# Mutating an antibody Fv against a DUF6922 protein

An aspartate lay at the center of this site, a negative charge among aromatic side chains on a helical surface. The target was a DUF6922 domain-containing protein from Bacteroidota, and the binder was an antibody Fv. No design was made or assayed, and all structures and binding effects are computed predictions.

Target sequence: MKNKDENSKKDIQEEKLSPDISLLRSAVFWDTDINKIDWQKQKRAVIQRVFERGNDFERDVITHFYGSETINRILNEL

Starting Fv: VH: EVQLVESGGGLVQPGGSLRLSCAASGFTLSNYYMHWVRQAPGKGLEWVAVVLVPFSLTNYADSVKGRFTISADTSKNTAYLQMNSLRAEDTAVYYCSRKDLRSDTQLDYWGQGTLVTVSS VL: DIQMTQSPSSLSASVGDRVTITCRASQDIGDNLAWYQQKPGKAPKLLIYSATTLQSGVPSRFSGSRSGTDFTLTISSLQPEDFATYYCQQNSYPTKINTFGQGTKVEIK

Computed backbone of the complex, before any changes:
């Protein structure tokens, strides 16, 4: 079994500036240029929009991007 | 044609472990969620676990959380359910099923199930 | 978690009868409701998804409807092959926990 240090490095390597936006339909962000979203500063609005208007896969895409802890915290505040 | 074939069921004592396999053909796991759903004898359907295969993102029913682990191996086109600390109430037929990542459909193909019996 | 209350638990009907089965969600799940048919010794078969959309290959006598958190499966004219157990299922976000109703057994009268 590969050791836990390699898995931790893979987890860190998945922290990116944006999700793979090709996996998100433009219709979810109809009022915004998806290429101009600041995914960190606007994360609350993104999460709210995707959970209100997105499909299950899109919700999972941003859950993978932000992490389950962040998603759960923000959704509990809404 | 799409097929899902479960295997690995059997008789096991309480506290034991089993690993179920769900071999898929006719489609590629990497485009799907894979689910396990169980049905105790004479009872209804109970959802057990899901994996979003491309991201290995998982979730579990509370009744199995901490004891069961769902996984997928895309090189073998097979999903797994590792069941540890088995209890009598885990006795059931275990089905695997799939959900397309991008469509609105739901669990459209199911295997025929594998029986797990937990008995002393 | 979201509870799905399915009713009735069983019913007896004759060929040709109109049959209705209901599921109530404990909270708003939108249209995230599917219906399955299961015959003895067989795996479940998807009938309806998104509350009202008929799965390909499913006869048009099956239909689904929604009113708020109440969902209905209707069989307009029961056929001999429709004697089975029916389950509703929700897949609501954000938990992605799937919950099945308890099932409704449709028996020959």
């Amino acid at each position: 079994m590969k050791n836990k240090d390699e898995n931790s490095k893979k987890d860190i390597q998945e922290e990116k500036l944006s999700p793979d936006i090709s996996l998100l339909r433009s219709a979810v962000f109809w009022d915004t240029d998806i290429n101009k979203i600041d995914w960190q500063k606007q994360k609350r609005a993104v999460i709210q929009r995707v959970f209100e208007r997105g499909n299950d896969f899109e919700r999972d895409v941003i859950t993978h991007f932000y992490g389950s802890e962040t998603i759960n915290r923000i959704l509990n505040e809404l | 044609e799409v097929q899902l074939v479960e295997s690995g069921g059997g008789l096991v004592q309480p506290g034991g472990s089993l690993r179920l396999s769900c071999a898929a053909s006719g489609f590629t796991l990497s485009n799907y969620y894979m689910h396990w759903v169980r049905q105790a004898p004479g009872k209804g359907l109970e959802w057990v676990a899901v994996v979003l295969v491309p991201f290995s993102l998982t979730n579990y029913a509370d009744s199995v959380k901490g004891r069961f682990t769902i996984s997928a191996d895309t090189s073998k086109n097979t999903a797994y359910l590792q069941m540890n600390s088995l209890r009598a109430e885990d006795t059931a037929v275990y089905y695997c099923s799939r959900k397309d990542l991008r469509s609105d459909t739901q669990l459209d193909y199911w295997g025929q199930g594998t029986l797990v019996t937990v008995s002393s | 978690d979201i509870q799905m209350t399915q009713s009735p638990s069983s019913l007896s009907a004759s060929v040709g009868d109109r049959v209705t089965i209901t599921c109530r969600a404990s909270q708003d799940i939108g249209d995230n409701l599917a219906w399955y048919q299961q015959k003895p010794g067989k795996a479940p078969k998807l009938l309806i998804y998104s509350a009202t959309t008929l799965q390909s290959g499913v006869p048009s006598r099956f239909s689904g409807s929604r009113s708020g958190t109440d969902f209905t499966l209707t069989i307009s004219s029961l056929q001999p092959e429709d004697f089975a157990t029916y389950y509703c299922q929700q897949n609501s976000y954000p938990t992605k926990i799937n919950t099945f109703g308890q099932g409704t057994k449709v028996e020959i009268k």

Numbering runs sequentially along each chain. Residues marked VH or VL belong to the binder, and unmarked ones to the target.

In the starting model, the aspartate, D60, accepted hydrogen bonds from VH Y33 and VL Y93 and formed a salt bridge with VL K96. VH L52, VH L101 and VH R102 gathered around F57, while VH F55 lay against V61 and H64. VL Y93 also met F51 and R59 and hydrogen-bonded to T63. Each variant was compared with the template, the best design up to that point.

## Variant 1: VH L to R at position 101

This CDR-H3 mutation was predicted to be deleterious. The leucine had rested against F57, a natural pairing of nonpolar groups. Arginine introduced a charge there, but the variant could not be placed reliably on the target, so its contacts were unknown.

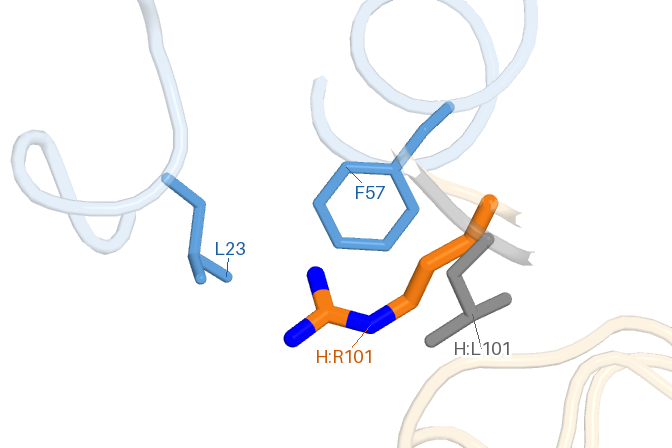
VH L to R at position 101 is shown near L23 and F57, with the old side chain gray, the new one orange and target residues blue. Here and below, any dashes link polar atoms that lie close in one sampled model; the discussion ignores those that don't recur across predictions.

## Variant 2: VH Y to F at position 33, VH F to I at position 55, VL P to A at position 94

Together these mutations were expected to hurt, and the binding geometry became uncertain. Phenylalanine lacked the hydroxyl that VH Y33, in CDR-H1, had offered D60. Isoleucine replaced the CDR-H2 ring against V61 and H64, and alanine loosened a CDR-L3 position that had only grazed F51. No single change could be blamed.

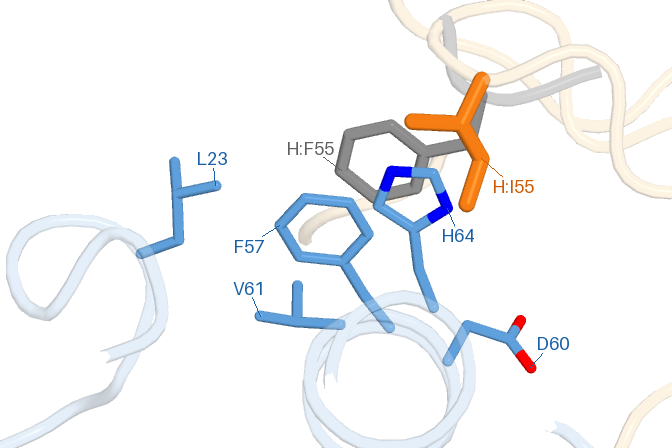
VH F to I at position 55 is overlaid on the template's pose near V61 and H64.

## Variant 3: VH L to I at position 52, VH F to W at position 55, VH R to E at position 102

Predicted binding was reduced. The mutations reshaped the CDR-H2 leucine against F57 and D60, enlarged the ring beside V61 and H64, and reversed a CDR-H3 charge next to F57. Crowding or repulsion from this acidic surface may have contributed, though the model was too uncertain to tell.

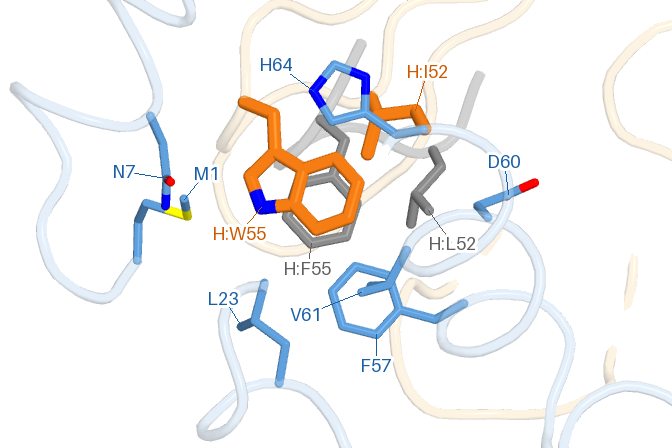
VH F to W at position 55 and VH L to I at position 52 appear with F57, D60, V61 and H64.

## Variant 4: VH L to I at position 101, VL P to A at position 94, VL K to Q at position 96

The combination was predicted to be damaging and gave no dependable model. Two mutations exchanged nonpolar residues near F57 and F51. The third, in CDR-L3, removed the charge that had paired with D60, a plausible but unisolated cause.

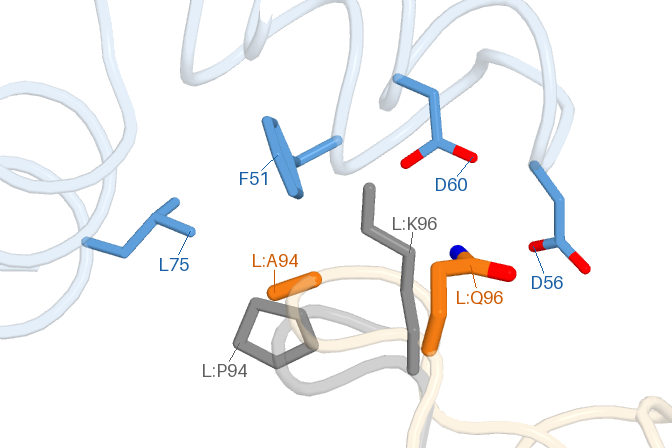
VL P to A at position 94 and VL K to Q at position 96 are overlaid on the template's pose near F51 and D60.

## Variant 5: VH L to F at position 52

This single mutation was expected to hurt. The leucine had fitted against both F57 and D60, and a rigid ring may have been too bulky there. That remained an inference, since the variant's placement was unresolved.

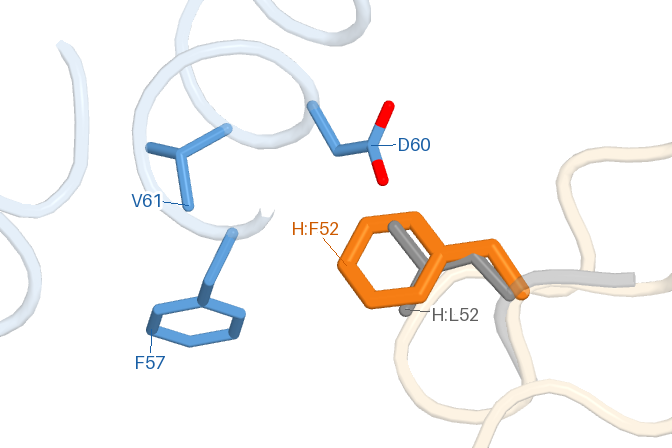
VH L to F at position 52 is shown beside F57, D60 and V61.

## Variant 6: VH L to M at position 57

Predicted binding was improved. The leucine, in CDR-H2, had only brushed D60, whereas methionine lay along D60, T63 and H64. Its longer, unbranched side chain probably followed the helix surface more closely. This variant became the template.

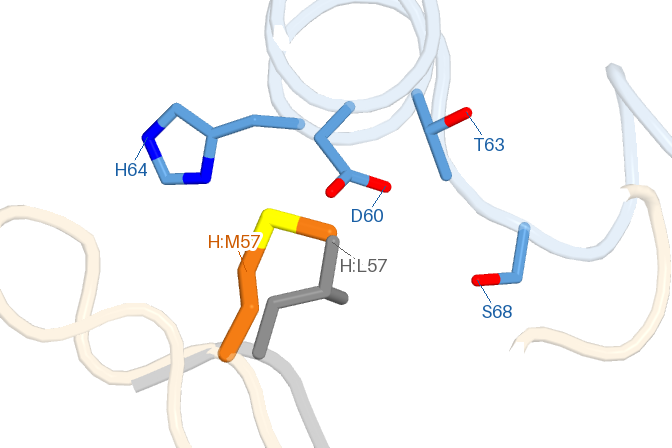
VH L to M at position 57 is shown with D60, T63 and H64.

## Variant 7: VH Y to W at position 33, VH M to G at position 57, VL Y to R at position 93

These mutations were predicted to be strongly deleterious. They removed a hydroxyl bonded to D60, the methionine along the helix, and the CDR-L3 ring against F51 and R59. Arginine might also have repelled R59, but no trustworthy structure emerged to separate these effects.

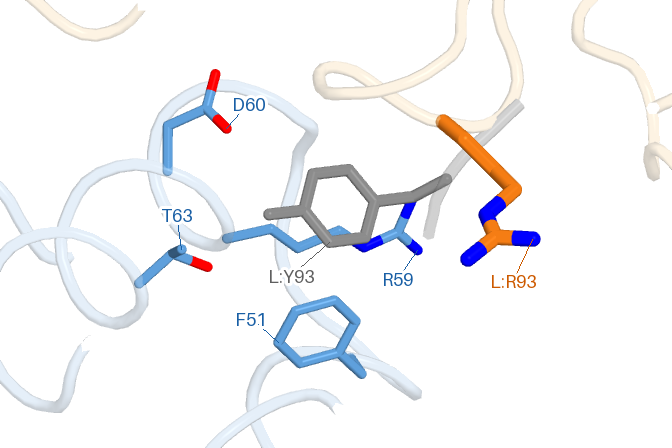
VL Y to R at position 93 is overlaid on the template's pose among F51, R59, D60 and T63.

## Variant 8: VH L to R at position 101

On the methionine-bearing template, this mutation was again expected to hurt. The leucine against F57 was gone, and the uncertain model could not show what arginine did instead.

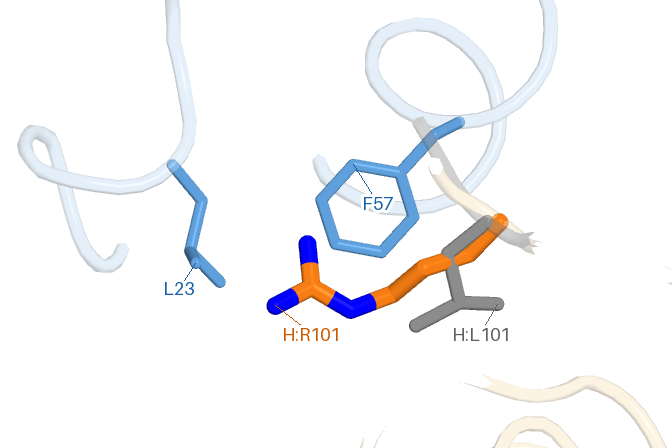
VH L to R at position 101 is drawn near L23 and F57.

## Variant 9: VH L to I at position 52, VH L to V at position 101, VL Y to I at position 93

Predicted binding was reduced for this set. Both VH replacements kept their predecessors' partners, and VL I93 touched D56 and D60 as well as F51 and R59. The Fv shifted, bringing VH Y33, VH P54 and VH F55 onto F57 while VH M57 lost T63. Touching more of the target evidently did not guarantee a better fit.

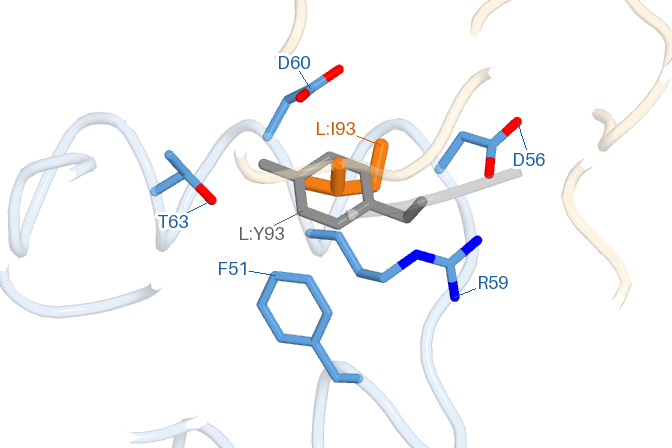
VL Y to I at position 93 is shown with F51, D56, R59 and D60.

## Variant 10: VH Y to K at position 33, VH L to V at position 52, VH F to H at position 55

This trio was predicted to be severely damaging, and its position on the target was unclear. Lysine could in principle have paired with D60, but it gave up the tyrosine's ring and hydroxyl. Valine offered less surface to F57, and histidine was a more polar partner for V61. The losses may have compounded.

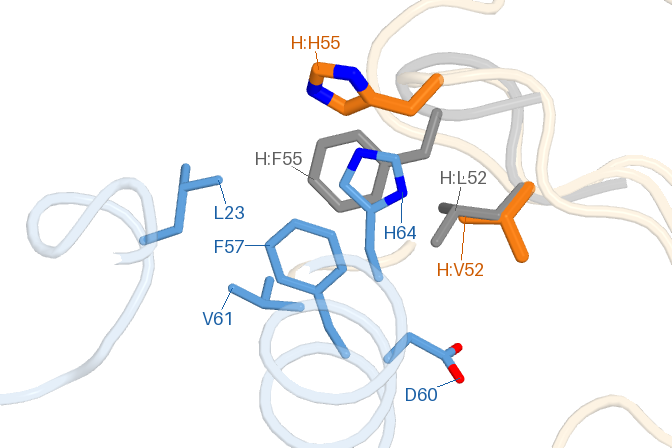
VH F to H at position 55 and VH L to V at position 52 are overlaid on the template's pose near F57, V61 and H64.

## Variant 11: VH M to L at position 57, VH L to I at position 101, VL K to R at position 96

The three together were expected to hurt. VH I101 still met F57, and VL R96 preserved the salt bridge to D60. VH L57 touched D60 but no longer reached T63 or H64, making it the likeliest source of the loss.

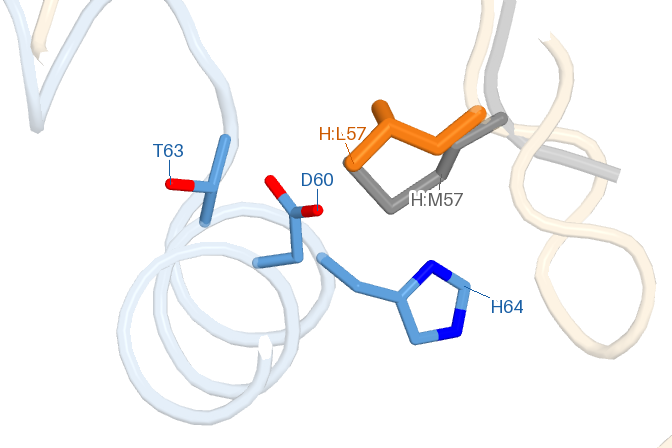
VH M to L at position 57 is shown beside D60, T63 and H64.

## Variant 12: VL P to Y at position 94

This CDR-L3 mutation was predicted to be beneficial. The proline had made no lasting contact in the template, but tyrosine settled against F51, and neighboring VL Y93 gained packing against D60. A large ring probably covered aromatic surface that proline could scarcely reach. The variant was carried forward as the template.

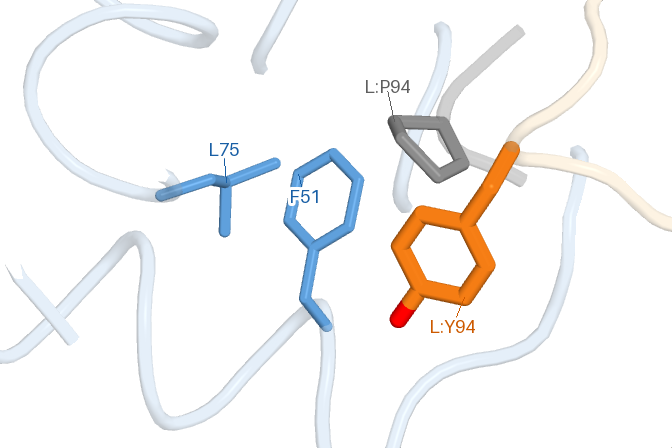
VL P to Y at position 94 is shown with F51 and L75.

## Variant 13: VH L to R at position 101

Predicted binding was reduced on this template too. Here arginine lay against F57, as leucine had, so the contacts did not explain the decline.

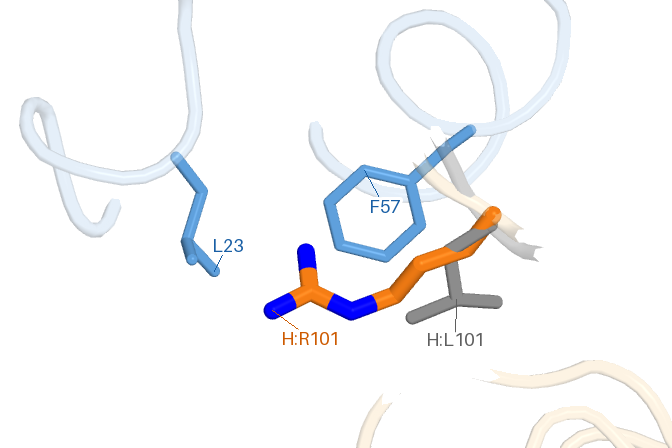
VH L to R at position 101 appears with L23 and F57.

## Variant 14: VH M to L at position 57, VH T to V at position 105, VL Y to K at position 94

The set was expected to hurt considerably. VH L57 only skimmed D60 and H64, and VL K94 lost the tyrosine's contact with F51. VH position 105, in CDR-H3, made no persistent contact with either residue in place. The packing added by variants 6 and 12 had been largely undone.

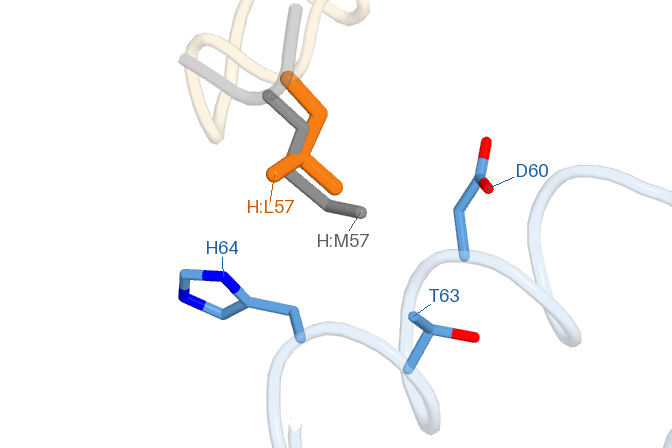
VH M to L at position 57 is drawn with D60, T63 and H64.

## Variant 15: VH M to L at position 57

Alone, this reversion was predicted to be strongly deleterious. Leucine lost T63 and H64 and scarcely reached D60. Since the two side chains are similar in size and both hydrophobic, the large effect pointed to reach and shape.

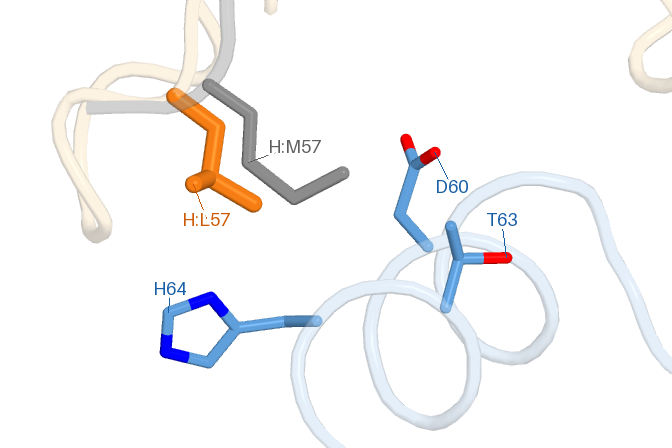
VH M to L at position 57 is shown near D60, T63 and H64.

## Variant 16: VH L to I at position 101

The mutation was predicted to be neutral. Isoleucine met F57 just as leucine had, suggesting that this contact accommodated either branching pattern. The template kept its leucine.

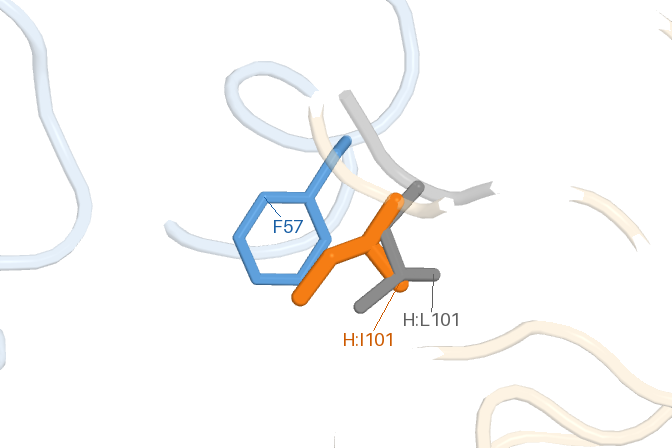
VH L to I at position 101 is shown beside F57.

## Variant 17: VH P to I at position 54, VH L to R at position 101, VL N to R at position 98

This combination was predicted to be advantageous and became the template. In CDR-H2, isoleucine reached F57, which the proline had not steadily touched. VH R101 retained contact with F57, while VL position 98 had no stable target partner before or after. Because VH R101 alone had been unfavorable on earlier templates, the new isoleucine packing was an appealing explanation. It was never isolated, however, and added positive charge near an acidic site might also have mattered.

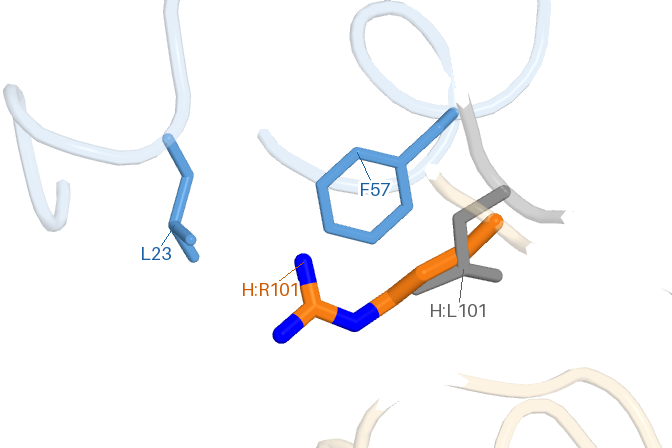
VH L to R at position 101 is shown alongside L23 and F57.

## The resulting design

Variant 17 was the best design overall, with predicted binding greatly improved over the start and a confidently modelled interface. It carried VH I54, VH M57, VH R101, VL Y94 and VL R98.

Final Fv: VH: EVQLVESGGGLVQPGGSLRLSCAASGFTLSNYYMHWVRQAPGKGLEWVAVVLVIFSMTNYADSVKGRFTISADTSKNTAYLQMNSLRAEDTAVYYCSRKDRRSDTQLDYWGQGTLVTVSS VL: DIQMTQSPSSLSASVGDRVTITCRASQDIGDNLAWYQQKPGKAPKLLIYSATTLQSGVPSRFSGSRSGTDFTLTISSLQPEDFATYYCQQNSYYTKIRTFGQGTKVEIK

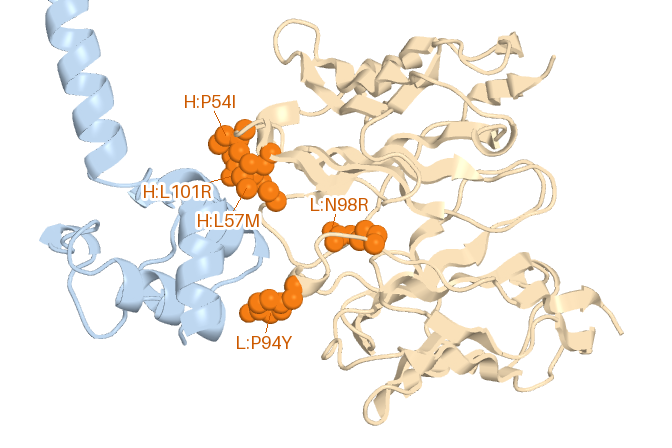
The whole final complex is shown with the target pale blue, the binder pale orange and side chains that differ from the start as orange spheres.

## What the target wanted from a binder

The predictions favored tyrosine hydroxyls at D60, supplied by VH Y33 and VL Y93, with nonpolar packing around them. The best-supported choices were a long, flexible methionine at VH 57, spanning D60, T63 and H64, and a tyrosine at VL 94, which in the final model both lay against F51 and hydrogen-bonded to its backbone. F57 was met by aliphatic side chains at VH 52 and VH 54, along with VH R101, while VH F55 covered L23, V61 and H64.

The predictions disfavored leucine at VH 57, phenylalanine at VH 52, and arginine at VH 101 as a lone mutation. Every variant that replaced VH Y33, VH F55 or VL Y93 also fared worse, although each carried other mutations, so the case for keeping those rings was suggestive only.